The target was aminoacrylate peracid reductase, a bacterial protein, with this sequence: MTIQRHEPTPILSNAVEHGNTVYLAGIVADDPSADVKGQTQQILARIDALLARCGSDKSRILSAQIWLTDIGNRAAMNEVWSAWVDPKNLPVRACVESKLADPRLLVEIMVTAAK

The starting design was an antibody Fv, with VH and VL each numbered sequentially: VH: EVQLVESGGGLIQPGGSLRLSCVVSGFPIKLILLSWIRQAPGKGLEWVSVINVNGNAYYADSVKGRFTISRDSSQNTLYLQMNSLRAEDTAVYYCARRGRYYLAWGQGTLVTVSS VL: DIQMTQSPSPLSASVGDRVTITCQASQDIPWLLNWYQQKPGKAPKLLIHDHDILEAGVPSRFSGSGSGTDFTFTISSLQPEDIATYYCQQNFSVILTFGGGTKVEIK

Modelled complex:
């Protein structure tokens, strides 16, 4: 099975395909001045674009890890997530509190999907 | 690859109005942070205005009340409406996408305010 | 607004010299500072983001360092094609601000 890497940076790939599985990097908002809902919307749109590039889509997501800088933001993030996720194909999910690499970021999401 | 193409510059008399456009390709405009930045002849870079993902607009004090930033998601276009133009508004105006890491710049459009 | 104070304002150096430009922010901007190069008649080009990360294709003679309020941009060995004006820009606030620029000339 070949490994295909997409959108590389000096230290990571934003997407990796191996066999029938797609691995995305942790995705954060490009505009960190947005509130947690706006940051989540940007993240989910980016995830959609990366999955599509790899021949996948949100109905094929297997797992999601969500980090919030403040767990009190979970309800607001979940509002955006619930409107976006495929209700017939829910992934397994963890959502926890953690500091993120950039102090302006409120949420980070990392997914693994089938092709 | 996000591309930014400015247009709408030209020669205008003091007190006049002009609207600049910036066509964005390769990414949805409502999901990115967009700025107008200007540079007077022989001078440094000056931030003019920004609109964030939530639609909040901010202005430099020198242009508040005279300039309006807006966007049209259907045409994927950023606008700068410039009213009550003054000689000191003469500059090359750049459209810039502000990402987490960097500004991506357009080529600029020249505005000359002269009698 | 976050004020960015850049020095020296003009700079003359010889080919092969080490060139250093400093940038000071009026408040803490952690590591969120970018460096741009602008050649005459051209739009600014990003060289370094987040104080020390070089953009793809930027020669290794360019580097950055610093954090908080004090940042440094270095050209380790000045080349003739490096004649340009260099700007720092803070990326911490939604309201951007730039340093006043440093025009680098060959003696």
């Amino acid at each position: 099975m070949t490994i295909q890497r997409h959108e590389p940076t000096p230290i990571l790939s934003n997407a990796v395909e191996h066999g029938n599985t797609v691995y995305l990097a942790g995705i954060v908002a490009d505009d960190p001045s947005a509130d947690v809902k706006g940051q989540t919307q940007q993240i989910l749109a980016r995830i959609d674009a990366l999955l599509a590039r790899c021949g996948s889509d949100k109905s094929r997501i297997l797992s999601a890890q969500i980090w919030l800088t403040d767990i009190g933001n979970r309800a607001a993030m979940n509002e955006v997530w619930s409107a976006w996720v495929d209700p017939k194909n829910l992934p397994v999910r963890a959502c926890v509190e953690s500091k993120l690499a950039d102090p302006r970021l409120l949420v980070e999401i990392m997914v693994t999907a089938a092709k | 690859e996000v591309q930014l193409v400015e247009s709408g510059g030209g020669l205008i008399q003091p007190g006049g109005s002009l609207r600049l456009s910036c066509v964005v390709s390769g990414f949805p405009i409502k999901l990115i942070l967009l700025s107008w930045i200007r540079q007077a002849p022989g001078k440094g870079l000056e931030w003019v205005s920004v609109i964030n993902v939530n639609g909040n607009a901010y202005y430099a004090d020198s242009v508040k009340g005279r300039f309006t930033i807006s966007r049209d998601s259907s045409q994927n276009t950023l606008y700068l409406q410039m009213n009550s133009l003054r000689a000191e508004d003469t500059a090359v105006y750049y459209c810039a996408r502000r990402g987490r890491y960097y500004l991506a710049w357009g080529q600029g459009t020249l505005v000359t305010v002269s009698s | 607004d976050i004020q960015m104070t850049q020095s020296p304002s003009p700079l003359s150096a010889s080919v092969g010299d080490r060139v250093t430009i400093t940038c000071q922010a009026s408040q803490d901007i952690p590591w969120l500072l970018n460096w741009y190069q602008q050649k005459p008649g051209k739009a600014p080009k990003l060289l370094i983001h987040d104080h020390d990360i070089l953009e793809a294709g930027v020669p290794s003679r360019f580097s950055g360092s610093g954090s908080g309020t004090d940042f440094t941009f270095t050209i380790s060995s000045l080349q003739p094609e490096d004649i340009a004006t260099y700007y720092c820009q803070q990326n911490f606030s939604v309201i951007l601000t730039f340093g006043g620029g440093t025009k680098v000339e060959i003696k």

The site comprised a target loop from V28 to D35, the helical stretch from G38 to R46, and another loop from A101 to L105. The VH loops gathered around the first loop, where VH R97 formed a salt bridge with target D30, while VL faced mainly target D102, P103 and R104. All structures and outcomes here were computed, not measured, and each change in binding reflects how a structure prediction model rated that variant's interface.

Round 1 combined VH N52Y and N54K in CDR-H2. N52 had hydrogen-bonded to target S33, while N54 had rested against target A34 and bonded to the backbone of D35. The pair was predicted to be strongly deleterious, and the model could not place the variant with confidence. Bulkier side chains probably fit poorly where compact amides had met the loop, though either replacement could have been responsible.

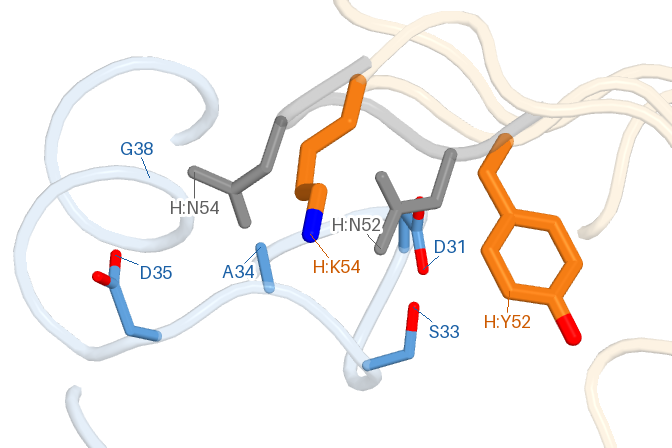
VH N52Y and N54K beside target S33, A34 and D35, with old side chains in gray, new ones in orange and target residues in blue. Only one of the repeated predictions is pictured each time, with dashes for its possible hydrogen bonds; the description keeps to bonds found in a majority of the models.

Round 2 tested VH R100H in CDR-H3. The arginine had lain against target V28 and D30, with a main-chain hydrogen bond to D30. The prediction was strongly deleterious, and no reliable complex emerged. Histidine is shorter and mostly uncharged, so it may have lacked both the reach and the charge that suit this acidic surface.

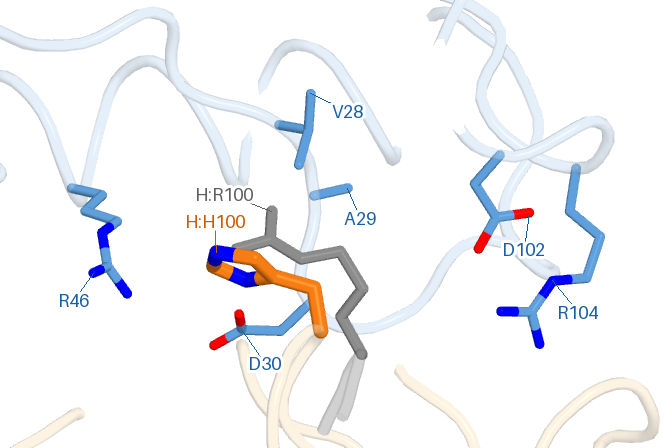
VH R100H with target V28, D30, D102 and R104.

In round 3, VH N54S accompanied VL W31F. N54 had contacted target A34 and D35, and W31, in CDR-L1, had covered target D102 and P103. Together they were predicted to be deleterious. The binding mode became uncertain, so no new contacts could be assigned. Both side chains shrank, which may have cost a hydrogen bond on one side and aromatic packing on the other.

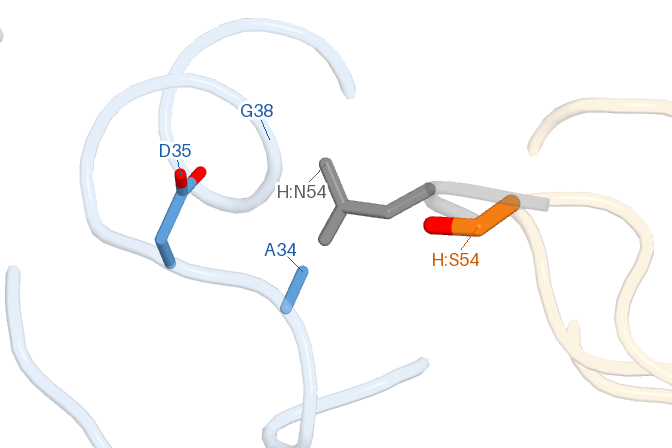
VH N54S near target A34, D35 and G38.

Round 4 paired VH L33N with VH N54H. L33, in CDR-H1, had leaned on target D31, next to the stretch held by N54. This combination was predicted to be highly deleterious, again without a trustworthy placement. A polar amide could have weakened the leucine's packing, or the histidine ring could have missed the backbone of target D35.

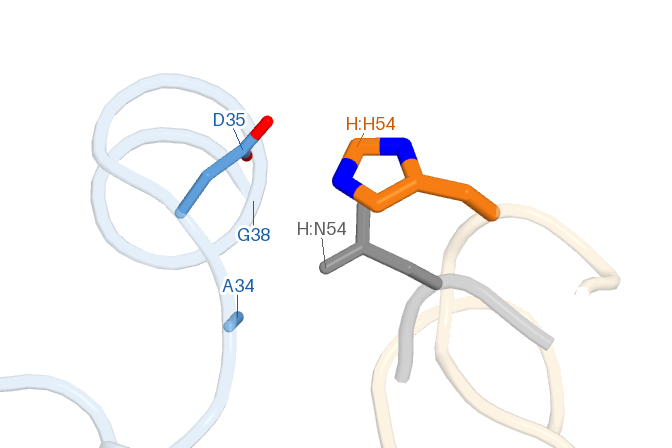
VH N54H near target A34, D35 and G38.

Round 5 introduced VH L31P and VL P30I. The leucine had packed against Q42 of the target helix, whereas the proline had only grazed target P103. A large deleterious effect was predicted, and the model settled on no dependable arrangement. Proline restricts the backbone, so adding it to one loop and removing it from another could have reshaped either.

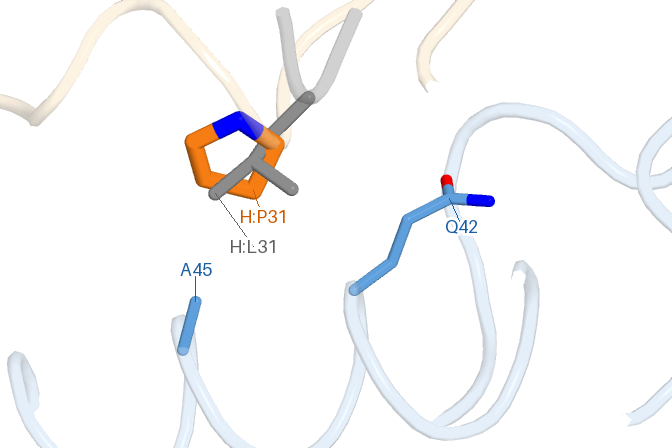
VH L31P beside target Q42 and A45.

Round 6, still on the starting design, made VH I32L and VL L32F. VH I32 had no persistent target contact, while VL L32 had packed against target R104. The pair was predicted to be beneficial and became the best design so far. VL F32 touched target D102 as well as R104, the backbone of VL F92 gained a hydrogen bond to R104, and VH V53 reached target A34. An aromatic ring offers a broad face for an arginine to lie against, which plausibly helped. VH L32 made no steady contact, but an indirect contribution could not be excluded.

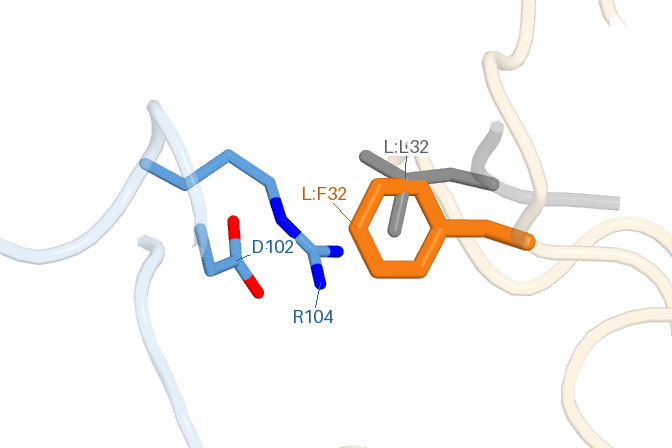
VL L32F with target D102 and R104.

Round 7 added VH A57I, at a CDR-H2 position that had not engaged the target. It was predicted to be beneficial and was carried forward. The isoleucine also stayed clear of the target, so contacts did not explain the gain. It may have supported the loop from within the antibody.

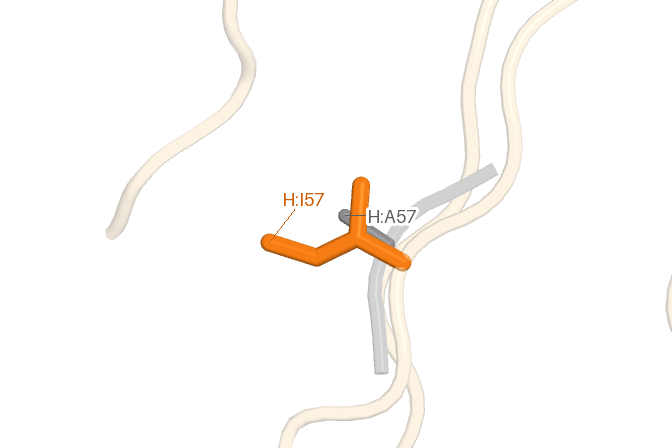
VH A57I, with no target residue close enough to be drawn.

Round 8 tried VH Y101M in CDR-H3, where the tyrosine had no lasting target contact. The predicted effect was neutral, and tyrosine was kept. Methionine made no steady contact either, although neighbouring VH R100 lost its packing on target P32. The ring seemed dispensable in this background.

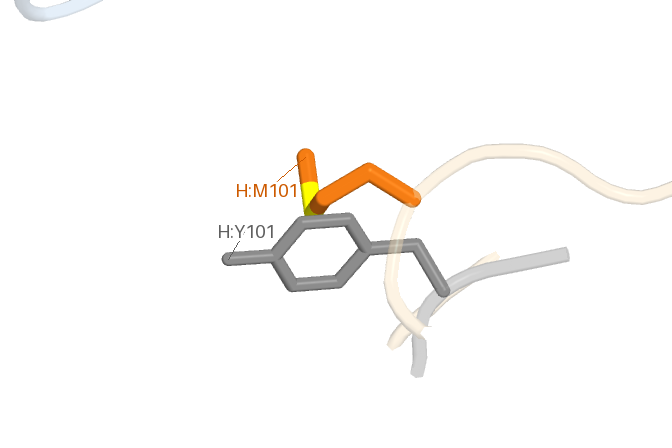
VH Y101M, with no target residue near enough to show.

Round 9 moved one position along to VH Y102R, another tyrosine without a consistent partner on the target. This was predicted to be neutral, leaving the best design so far unchanged. Despite the nearby target D30, the arginine formed no stable contact, which suggested that positive charge needs the right geometry to help.

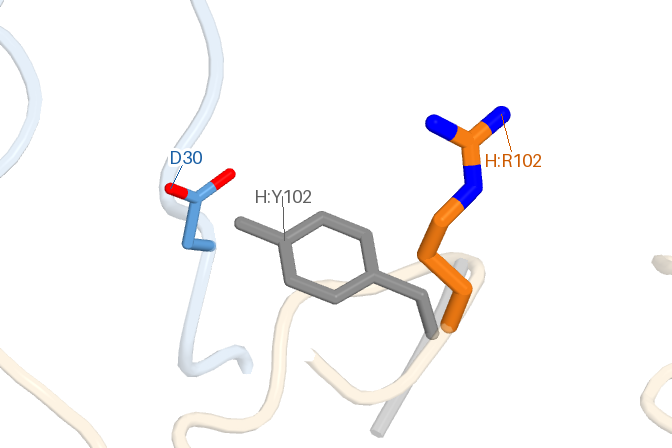
VH Y102R near target D30.

Round 10 joined VH V53I with VH Y102D. V53 had bonded through its backbone to target D31 and packed against D31, G38 and Q42, while Y102 had remained unengaged. The model predicted the pair to be deleterious. I53 kept those contacts and added target A34, and VH D102 found no partner. CDR-H1 gained contacts with the target helix, but VH R100 lost target P32 and traded its main-chain pairing with D30 for a different backbone hydrogen bond. The extra methyl group may have shifted the fit, or the new carboxylate may have been repelled by target D30.

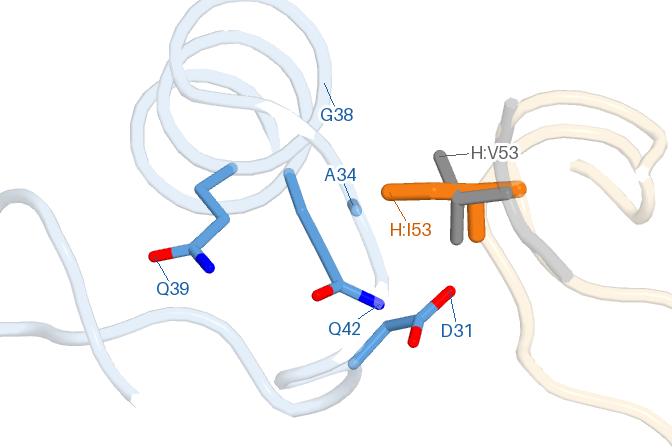
VH V53I among target D31, A34, G38 and Q42.

Round 11 brought together VH N52D and VL F32S. N52 had hydrogen-bonded to target S33, and F32 had spread across target D102, P103 and R104. The outcome was predicted to be severely deleterious. VL S32 bonded to R104 but gave up the ring's packing, and VH D52 only brushed target D31 and S33. VH N54 lost its hold on target A34 and D35, while VH F27 settled against target A45 and R46. Both the missing ring and a negative charge beside an acidic loop were plausible causes.

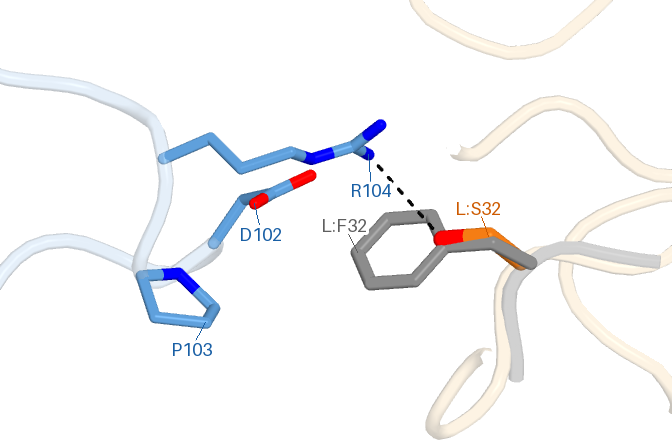
VL F32S with target D102, P103 and R104.

Round 12 tested VH R100W with VL V94T. By then R100 lay against target V28, A29, D30, P32 and L105, paired with the D30 backbone and formed a salt bridge with target D102, albeit close to the like-charged R104. V94, in CDR-L3, had rested on target S33. These replacements were predicted to be deleterious. W100 retained only V28, T94 hydrogen-bonded to S33, and VL F32 slipped off target P103. As with histidine, a rigid ring seemed a poor substitute for the long, charged arginine, although the threonine's share was not isolated.

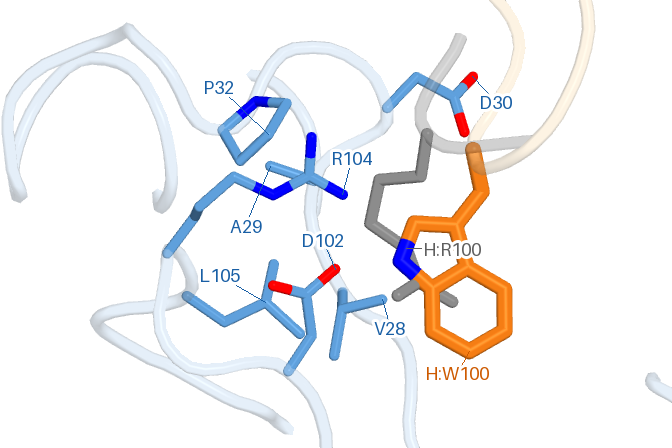
VH R100W among target V28, D30, P32, D102 and L105.

Round 13 changed only VH N52, the hydrogen-bond partner of target S33, making N52I. That alone was predicted to be strongly deleterious. Isoleucine scarcely reached target D31 and S33, and the shifts of round 11 recurred: VH N54 let go of target A34 and D35, and VH F27 moved onto the helix. Since variants carrying tyrosine, aspartate and isoleucine all fared poorly, the small neutral amide probably both bonded to S33 and positioned the tip of CDR-H2.

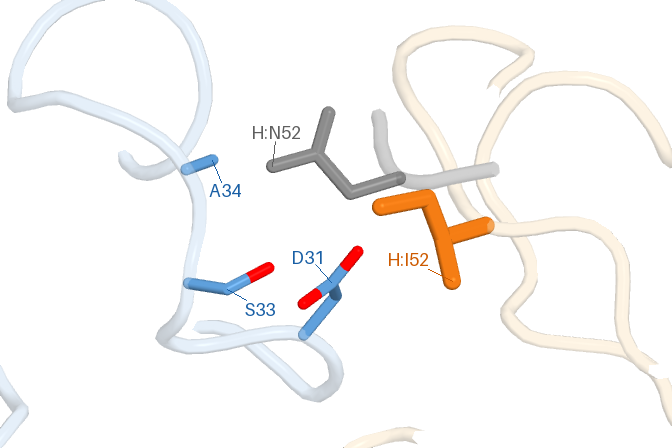
VH N52I beside target D31, S33 and A34.

Round 14 combined VH F27M in CDR-H1 with VH L103F in CDR-H3. F27 had made marginal contact with target A45, and L103 had no regular target contact. The pair was predicted to be strongly beneficial and became the best design so far. Neither new side chain touched the target steadily. However, the backbones of VH R100 and Y101 gained hydrogen bonds to target D30, and R100 packed on target D102 while leaving V28. VL W31 lost target P103. Repacking within the antibody may have seated CDR-H3 better, but neither replacement could be credited separately.

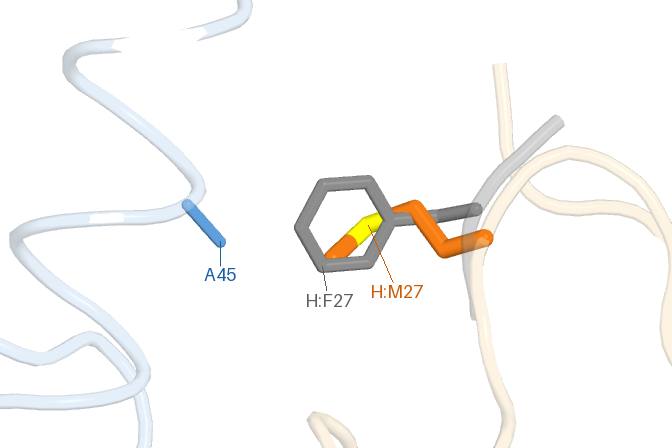
VH F27M near target A45.

Round 15 examined VH G99E, where the CDR-H3 glycine had lightly touched target D30. It was predicted to be deleterious and was not retained. Glutamate remained at the edge of D30, while VH R97 lost its salt bridge to that residue and VH R100 lost its main-chain pairing with it. VH R98 moved against target P32 and near the like-charged R104. Charge repulsion, the loss of glycine's flexibility, or both probably displaced the loop.

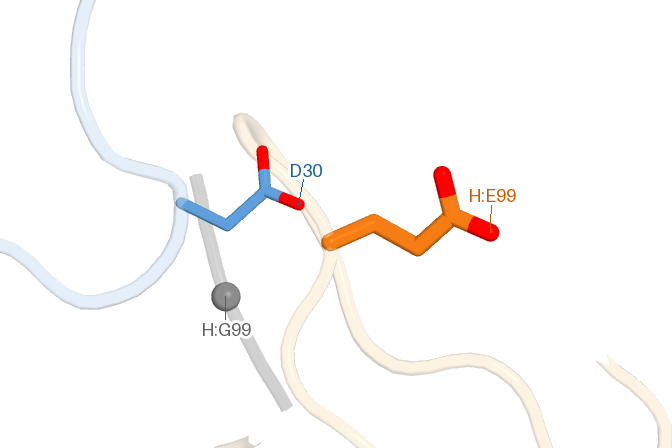
VH G99E near target D30.

The best design overall came from round 14 and carried VH F27M, I32L, A57I and L103F together with VL L32F. Its interface was modelled with confidence, and it was predicted to bind far better than the start. Its sequences were: VH: EVQLVESGGGLIQPGGSLRLSCVVSGMPIKLLLLSWIRQAPGKGLEWVSVINVNGNIYYADSVKGRFTISRDSSQNTLYLQMNSLRAEDTAVYYCARRGRYYFAWGQGTLVTVSS VL: DIQMTQSPSPLSASVGDRVTITCQASQDIPWFLNWYQQKPGKAPKLLIHDHDILEAGVPSRFSGSGSGTDFTFTISSLQPEDIATYYCQQNFSVILTFGGGTKVEIK

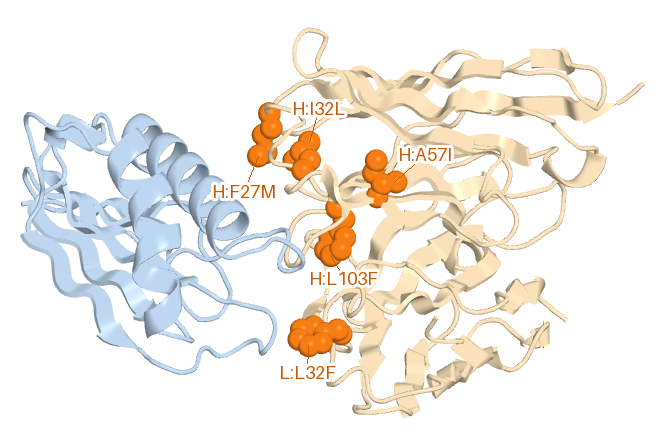
The final complex, with the target in pale blue, the binder in pale orange and side chains that differ from the start as orange spheres.

The predictions favored a binder that held the target's D30 to D35 loop closely. Target D30 took a salt bridge from VH R97 and backbone hydrogen bonds from VH R100, Y101 and Y102, with glycine preferred to glutamate at VH 99. Long, positive VH R100 also reached target D102. The rest of the loop suited a small neutral amide at VH 52 and apparently at VH 54, although the latter was never changed alone. Compact hydrophobic VH L31, L33 and V53 packed on target D31 and the helix around Q42. Target D102 to R104 appeared to favor an aromatic ring at VL 32, with the backbones of VL N91 and F92 bonding to R104.

The predictions disfavored replacing VH N52, putting rings at VH 100, and adding acidic side chains near target D30 and D31, and the variant that moved prolines fared poorly too. They also rewarded hydrophobic replacements away from direct contact, namely VH A57I and the VH F27M and L103F pair, probably because these supported the loops that met the target.